A nanobody against an archaeal winged helix-turn-helix regulator

An arginine stands in a loop just past the end of a helix, offering a binder three things: a positive charge, a long side chain to lie against, and a tip rich in hydrogen-bond donors. It belongs to the target, a winged helix-turn-helix transcriptional regulator from the DPANN group. All structures and binding outcomes described here are computational predictions, not measurements.

The target sequence: MIPKESAIENQALFERIRLISNPKRFKIIELTQENQLSITELSSKLKLAYNKCADYVKMLEQLRLIQKNKMGKEVRIRSKVKLSKNKIELG

The starting nanobody: QVQLVESGGGLVQAGGSLRLSCAASGSDTGPPLMGWYRQAPGKQREVVATSDVMGTTNYADSVKGRFTISRDNDKNTVDLQMNNLKPEDTADYYCRASFITRSGSVISYWGQGTQVTVSS

Structure prediction before any mutation:
Amino acid sequence: MIPKESAIENQALFERIRLISNPKRFKIIELTQENQLSITELSSKLKLAYNKCADYVKMLEQLRLIQKNKMGKEVRIRSKVKLSKNKIELG
Amino acid sequence: QVQLVESGGGLVQAGGSLRLSCAASGSDTGPPLMGWYRQAPGKQREVVATSDVMGTTNYADSVKGRFTISRDNDKNTVDLQMNNLKPEDTADYYCRASFITRSGSVISYWGQGTQVTVSS
């Protein structure tokens, strides 16, 4: 049985929420609210191996939770999720 | 243009194994959701297995314990390892990939299918 469009959309929303529930992936969102950071900078701040940080960034991009901006030869990460005191706005 | 390329189907005796593979290309991101579906002659298409970007899987009851879905998020591929195949597994197998658009909507694409025939 092929799922209805609304069920697929709800699954995608759930996956976005589930992905950012991880502390390190959530920290990527926090760190990139006001600043665009490279994967190298993020991996350092999160104390992660570069490849693991890159994997997290790829997953977040696939779910449209971050965007990559090319700045010269460097790619920098900016959150599409807005965090406020009691609210999370998904992008 | 998004394209899904399937491979690995064929003829196998009951109890045998096959591995199906599907690769997605042609989008700015890889698909967060990928899966395998099947359709036997005269039947409706049904879900076989799904995998999300974190590797969380779901299986149809009829294939649990026999089929294993796996994905490679770097290659945007999803494979289906099918063990202990039964004649009732005979079907056309289709890859499906779902993407989230920039506006947040979900769009799904289908492969053209690969035939699996399990002889008794």

Numbering runs sequentially along each chain and follows no antibody scheme. The target's arginine is Arg64, which at the outset meets the binder's Asp28 and Ile100.

The first variant combines Gly30→Leu in CDR1 with Val106→Tyr in CDR3, and the calculation strongly disfavors it. Gly30 only grazes the target's Gln62, while Val106 rests on its Glu9. With both enlarged, no reliable binding pose emerges. Crowding is plausible, though either swap could be responsible.

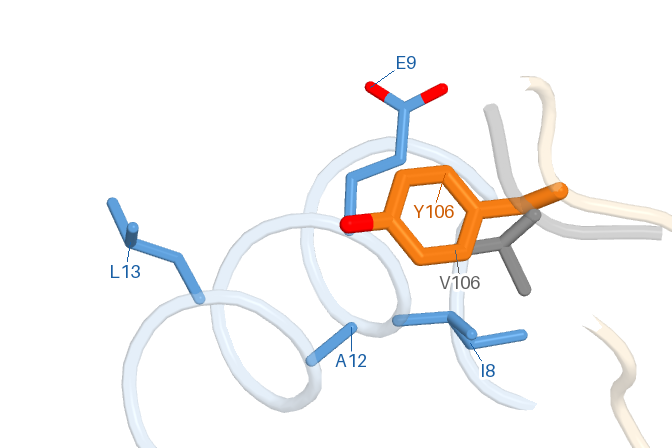
Val106→Tyr overlaid on the earlier pose, with the old side chain gray, the new one orange, and target Ile8, Glu9, Ala12 and Leu13 blue. Dashes in these pictures mark polar contacts in a single prediction; some don't hold up in repeat predictions, and the text doesn't count them.

Ser98→Asp, alone in CDR3, is also strongly disfavored. The serine has no steady partner on the target, and the aspartate variant cannot be placed with confidence. The swap adds a negative charge, but the contacts do not explain its cost.

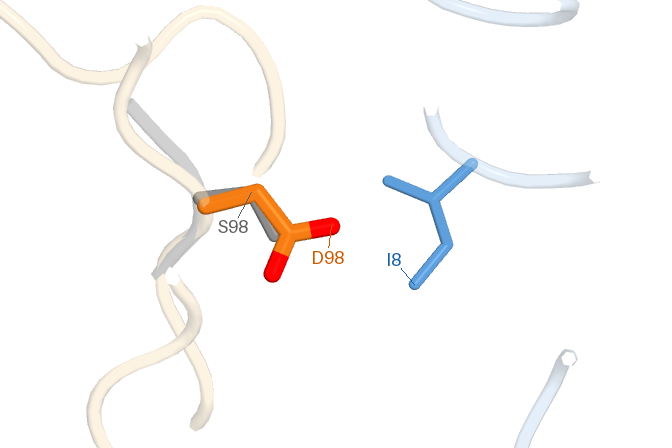
Ser98→Asp overlaid on the earlier pose, beside target Ile8.

Asp28→Ala, Gly30→Asp and Thr101→Ser together are disfavored. Gly30 and Thr101 scarcely reach the target, but Asp28 forms a salt bridge with its Arg64 that alanine cannot make. That loss may contribute, although the new pose is too uncertain to tell.

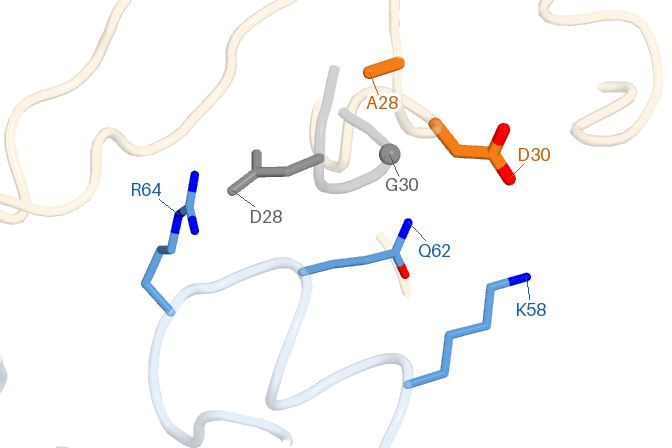
Gly30→Asp and Asp28→Ala near target Lys58, Gln62 and Arg64.

Pairing Thr56→Asp in CDR2 with Val106→Ile is heavily disfavored. Thr56 hydrogen-bonds to the target's Arg18, and an aspartate might seem a natural partner for that charge, just as isoleucine seems a mild change against the target's Glu9. Nevertheless, the calculation finds no convincing complex.

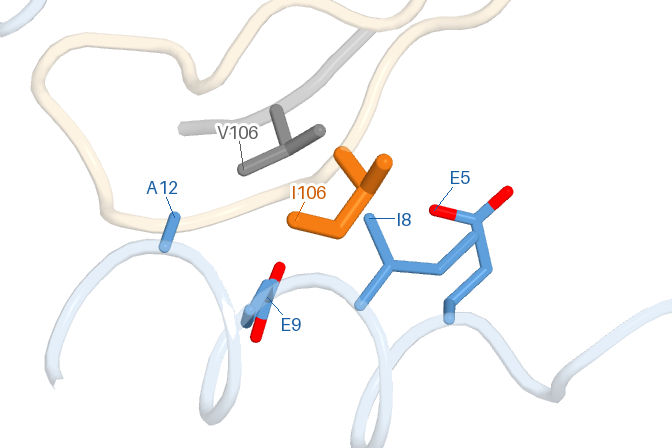
Val106→Ile overlaid on the earlier pose, with target Glu5, Ile8, Glu9 and Ala12.

Thr56→Trp with Ile100→Ser is disfavored by a wide margin. The first swap puts a bulky ring where threonine bonds to target Arg18. The second removes the hydrocarbon lying against target Leu63 and Arg64. Either could account for the lack of a dependable pose.

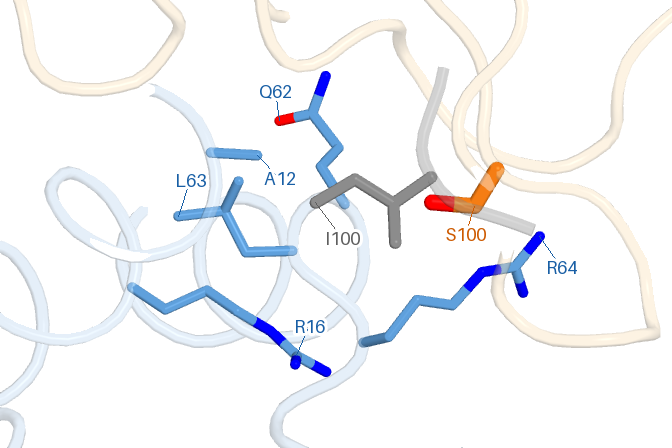
Ile100→Ser overlaid on the earlier pose, near target Ala12, Leu63 and Arg64.

Three CDR3 swaps, Thr101→Ile, Val106→Ala and Ser108→Met, are strongly disfavored as a group. Thr101 and Ser108 only brush the target's Arg64 and Ile8, respectively, and alanine offers its Glu9 less surface than valine does. With no trustworthy pose, the cause stays open.

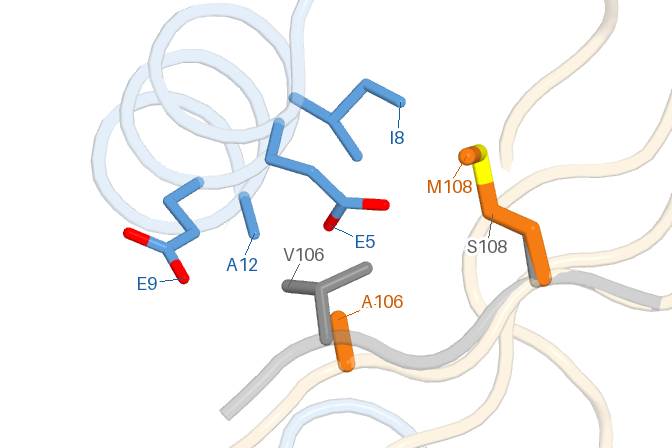
Val106→Ala and Ser108→Met overlaid on the earlier pose, with target Ile8, Glu9 and Ala12.

Gly30→Phe comes alone, and the calculation strongly disfavors it. Glycine hardly touches the target's Gln62, yet replacing it leaves the binding pose unresolved. Its value probably lies in the shape of CDR1, since glycine fits tight spaces and allows backbone angles that other residues resist.

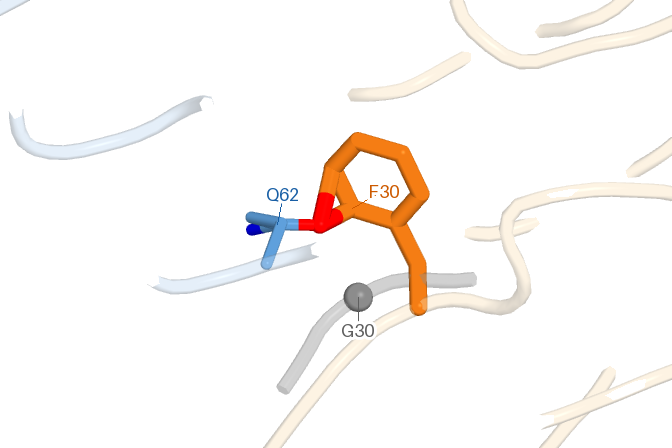
Gly30→Phe beside target Gln62.

Pro32→Phe, also in CDR1, is strongly favored. Proline touches the target's Leu63, whereas the phenyl ring spans both Leu63 and Ala12, nonpolar residues on separate helices. Hydrogen bonds also appear from the binder's backbone, at Pro31 to target Gln62 and at Thr101 to target Arg64. The ring seems to cover a hydrophobic patch and help seat both loops. This variant becomes the best design so far.

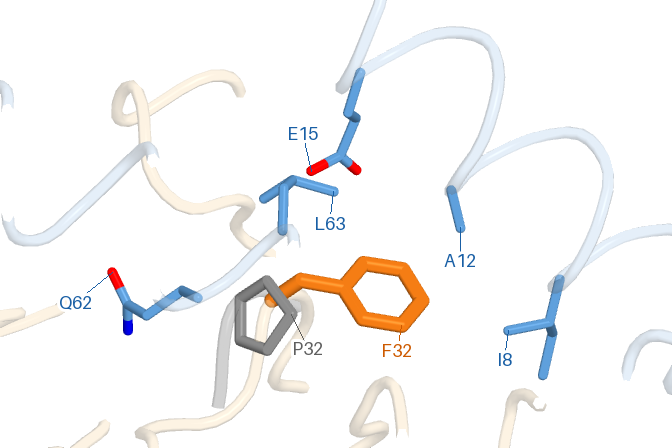
Pro32→Phe among target Ile8, Ala12, Glu15, Gln62 and Leu63.

On that background, Gly30→Asn with Val53→Pro is strongly disfavored. Val53 in CDR2 normally nestles against the target's Met59, Gln62 and Leu63, but this variant has no credible pose. Proline may distort CDR2, and losing Gly30 may again disturb CDR1.

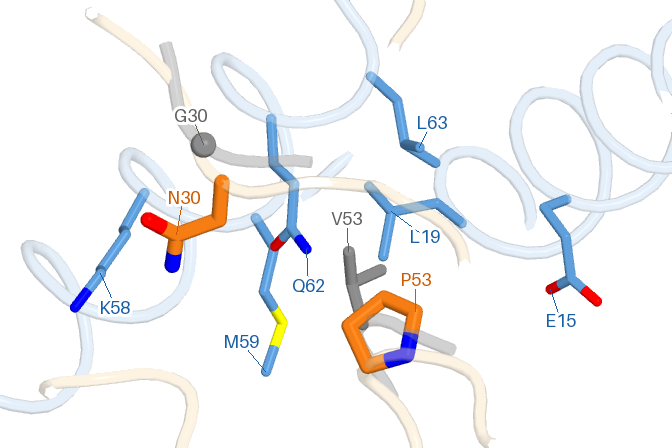
Val53→Pro and Gly30→Asn near target Leu19, Met59, Gln62 and Leu63.

Ile100→Val leaves the prediction essentially unchanged. The shorter side chain gives up target Ala12 but still lies against Leu63 and Arg64, and the residue keeps its backbone hydrogen bond to the latter. The lost contact appears dispensable here, and the best design so far retains isoleucine.

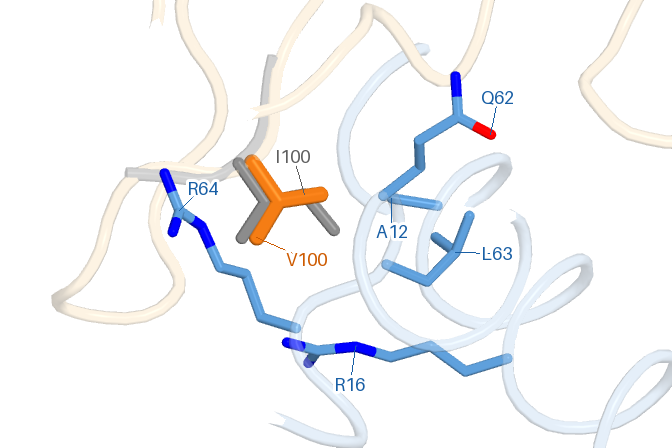
Ile100→Val with target Ala12, Leu63 and Arg64.

Ile100→Leu together with Ser108→Arg is disfavored. Leucine preserves isoleucine's contacts, while Arg108 finds no lasting partner. Elsewhere, binder Tyr37 gains a hydrogen bond to target Glu5, but binder Arg45 lets go of the target's Met1 and Ile2, and binder Val53 leaves its Leu63. These distant losses may outweigh the gain.

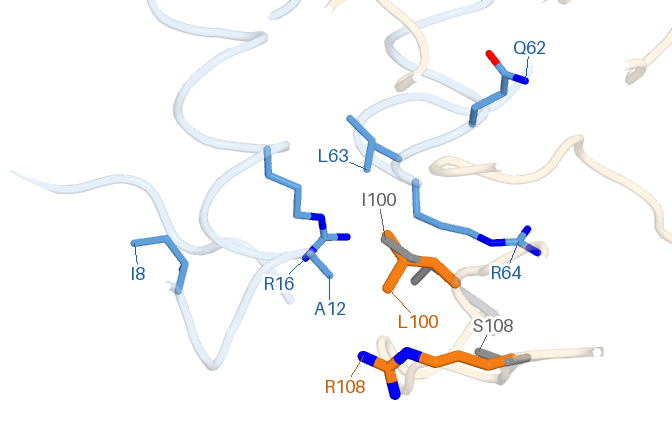
Ile100→Leu and Ser108→Arg with target Ile8, Ala12, Leu63 and Arg64.

The next variant carries Met54→Leu, Ser98→Asp and Ile100→Val, and the calculation favors it. Leu54 keeps methionine's contacts with target Arg18 and Leu19 and adds Met59, which the neighboring binder Val53 gives up. Asp98 settles against target Ile8, Val100 again forgoes target Ala12, and binder Arg96 reaches target Pro3. Leucine's fit on a largely nonpolar surface is an attractive explanation, but it is not tested alone. Asp98, costly in the starting design, apparently depends on its surroundings. All three swaps are carried forward.

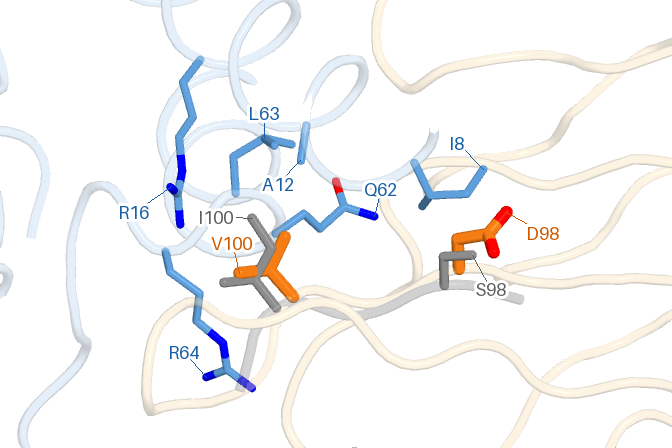
Ile100→Val and Ser98→Asp with target Ile8, Ala12, Leu63 and Arg64.

Val100→Glu is disfavored. Glutamate keeps valine's contacts and adds a salt bridge to target Arg16, but binder Asp28 loses its bridge to target Arg64, and binder Leu33 leaves target Gln11. The new ion pair may not repay the cost of drawing a charge out of water beside the target's Leu63.

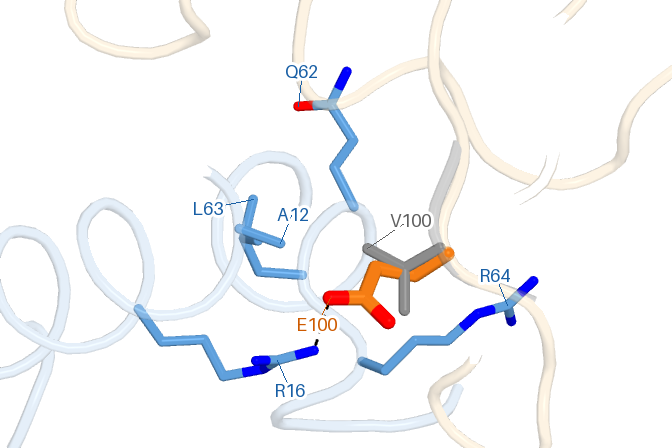
Val100→Glu with target Arg16, Leu63 and Arg64.

Asp52→Asn, Arg102→Pro and Val106→Glu are disfavored in combination. Asn52 turns a like-charge encounter with target Glu15 into a hydrogen bond, but sacrifices the salt bridge to target Arg18. Pro102 removes a positive charge beside target Arg64, and Glu106 shifts from the target's Ile8 and Glu9 to its Ala12. Binder Arg45 also releases the target's N terminus. Relieving repulsion seems insufficient to offset the losses.

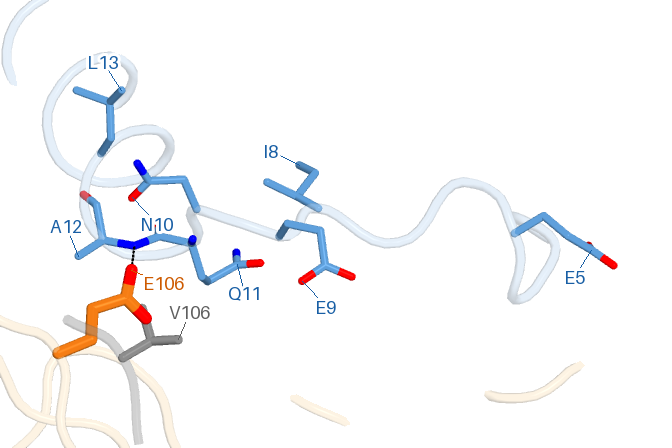
Val106→Glu beside target Ile8, Glu9, Gln11 and Ala12.

Phe32→Pro with Thr56→Ile is sharply disfavored. By now the ring touches target Ile8, Gln11, Ala12 and Leu63, and isoleucine cannot replace threonine's hydrogen bond to target Arg18. No firm pose remains, which fits the ring's earlier benefit, though both swaps may contribute.

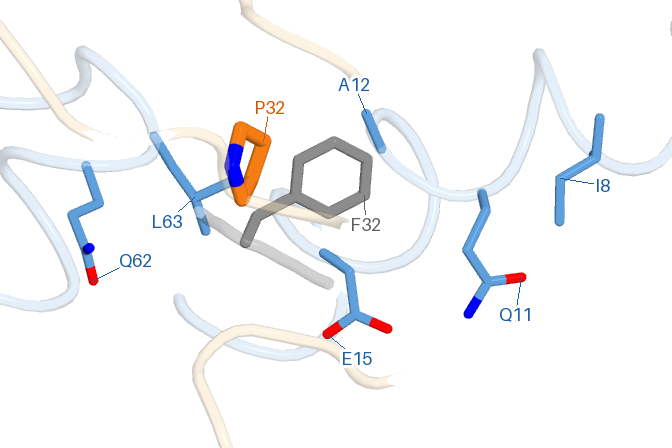
Phe32→Pro among target Ile8, Gln11, Ala12 and Leu63.

Leu33→Phe, Leu54→Tyr and Gly104→Pro give a variant that the calculation disfavors. Pro104 gains contact with target Arg16, but Phe33 loses the target's Gln11 and Tyr54 its Met59. Binder Phe32 also withdraws from target Ile8 and Gln11. The new rings may fit these spaces less well than the leucines do.

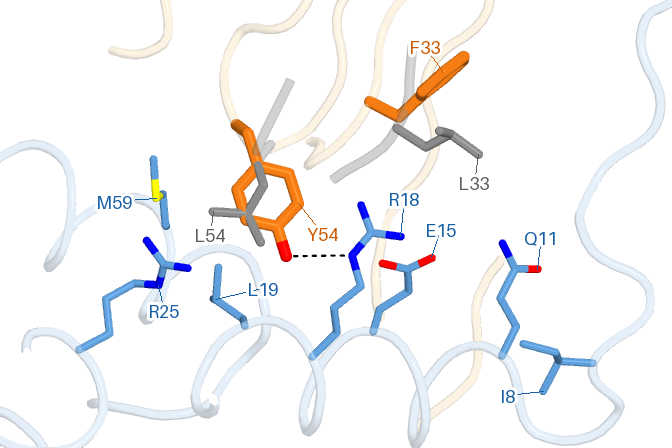
Leu54→Tyr and Leu33→Phe with target Gln11, Arg18, Leu19 and Met59.

Thr29→Val with Val100→Leu is favored, and both swaps are kept. Val29 trades a hydroxyl for a methyl group, retaining target Glu61 and Arg64 and adding Gln62. Leu100 reaches target Ala12 while preserving valine's contacts. Binder Val53 regains target Met59, although the Asp28 salt bridge and Phe32's touch on target Gln11 disappear. Broader packing probably compensates, but neither swap can take sole credit.

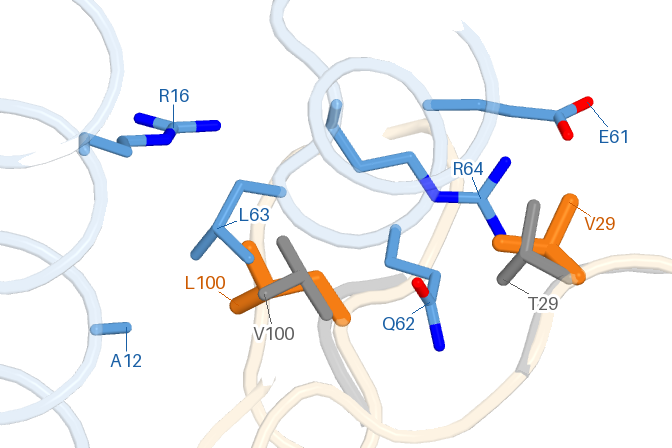
Val100→Leu and Thr29→Val with target Ala12, Glu61, Gln62, Leu63 and Arg64.

This last variant is the best overall, and the calculation strongly favors it over the start. It carries Thr29→Val, Pro32→Phe, Met54→Leu, Ser98→Asp and Ile100→Leu.

The final sequence: QVQLVESGGGLVQAGGSLRLSCAASGSDVGPFLMGWYRQAPGKQREVVATSDVLGTTNYADSVKGRFTISRDNDKNTVDLQMNNLKPEDTADYYCRADFLTRSGSVISYWGQGTQVTVSS

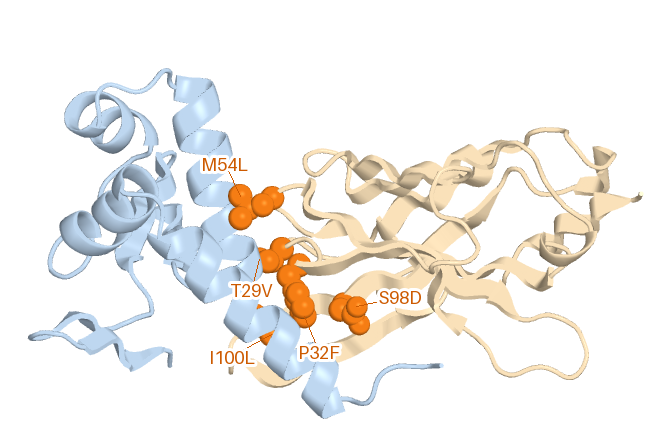
The final complex, with the target pale blue, the binder pale orange, and side chains that differ from the start as orange spheres.

Against this target, the predictions favor nonpolar side chains over its Ile8, Ala12, Leu19, Met59 and Leu63. The clearest gain is phenylalanine at binder position 32, accompanied by aliphatic residues at 29, 53, 54 and 100. Around them, binder Asp52 and Thr56 give target Arg18 its polar partners, while backbone hydrogen bonds from binder positions 31, 45, 100 and 101 hold the target's Gln62, Met1 and Arg64. The predictions disfavor glutamate at 100 and phenylalanine at 30, where glycine is the safest choice. With less certainty, because the swaps came in groups, they also argue against replacing Thr56 or Val106, placing rings at 33 and 54, and loosening the framework's hold on the target's N terminus.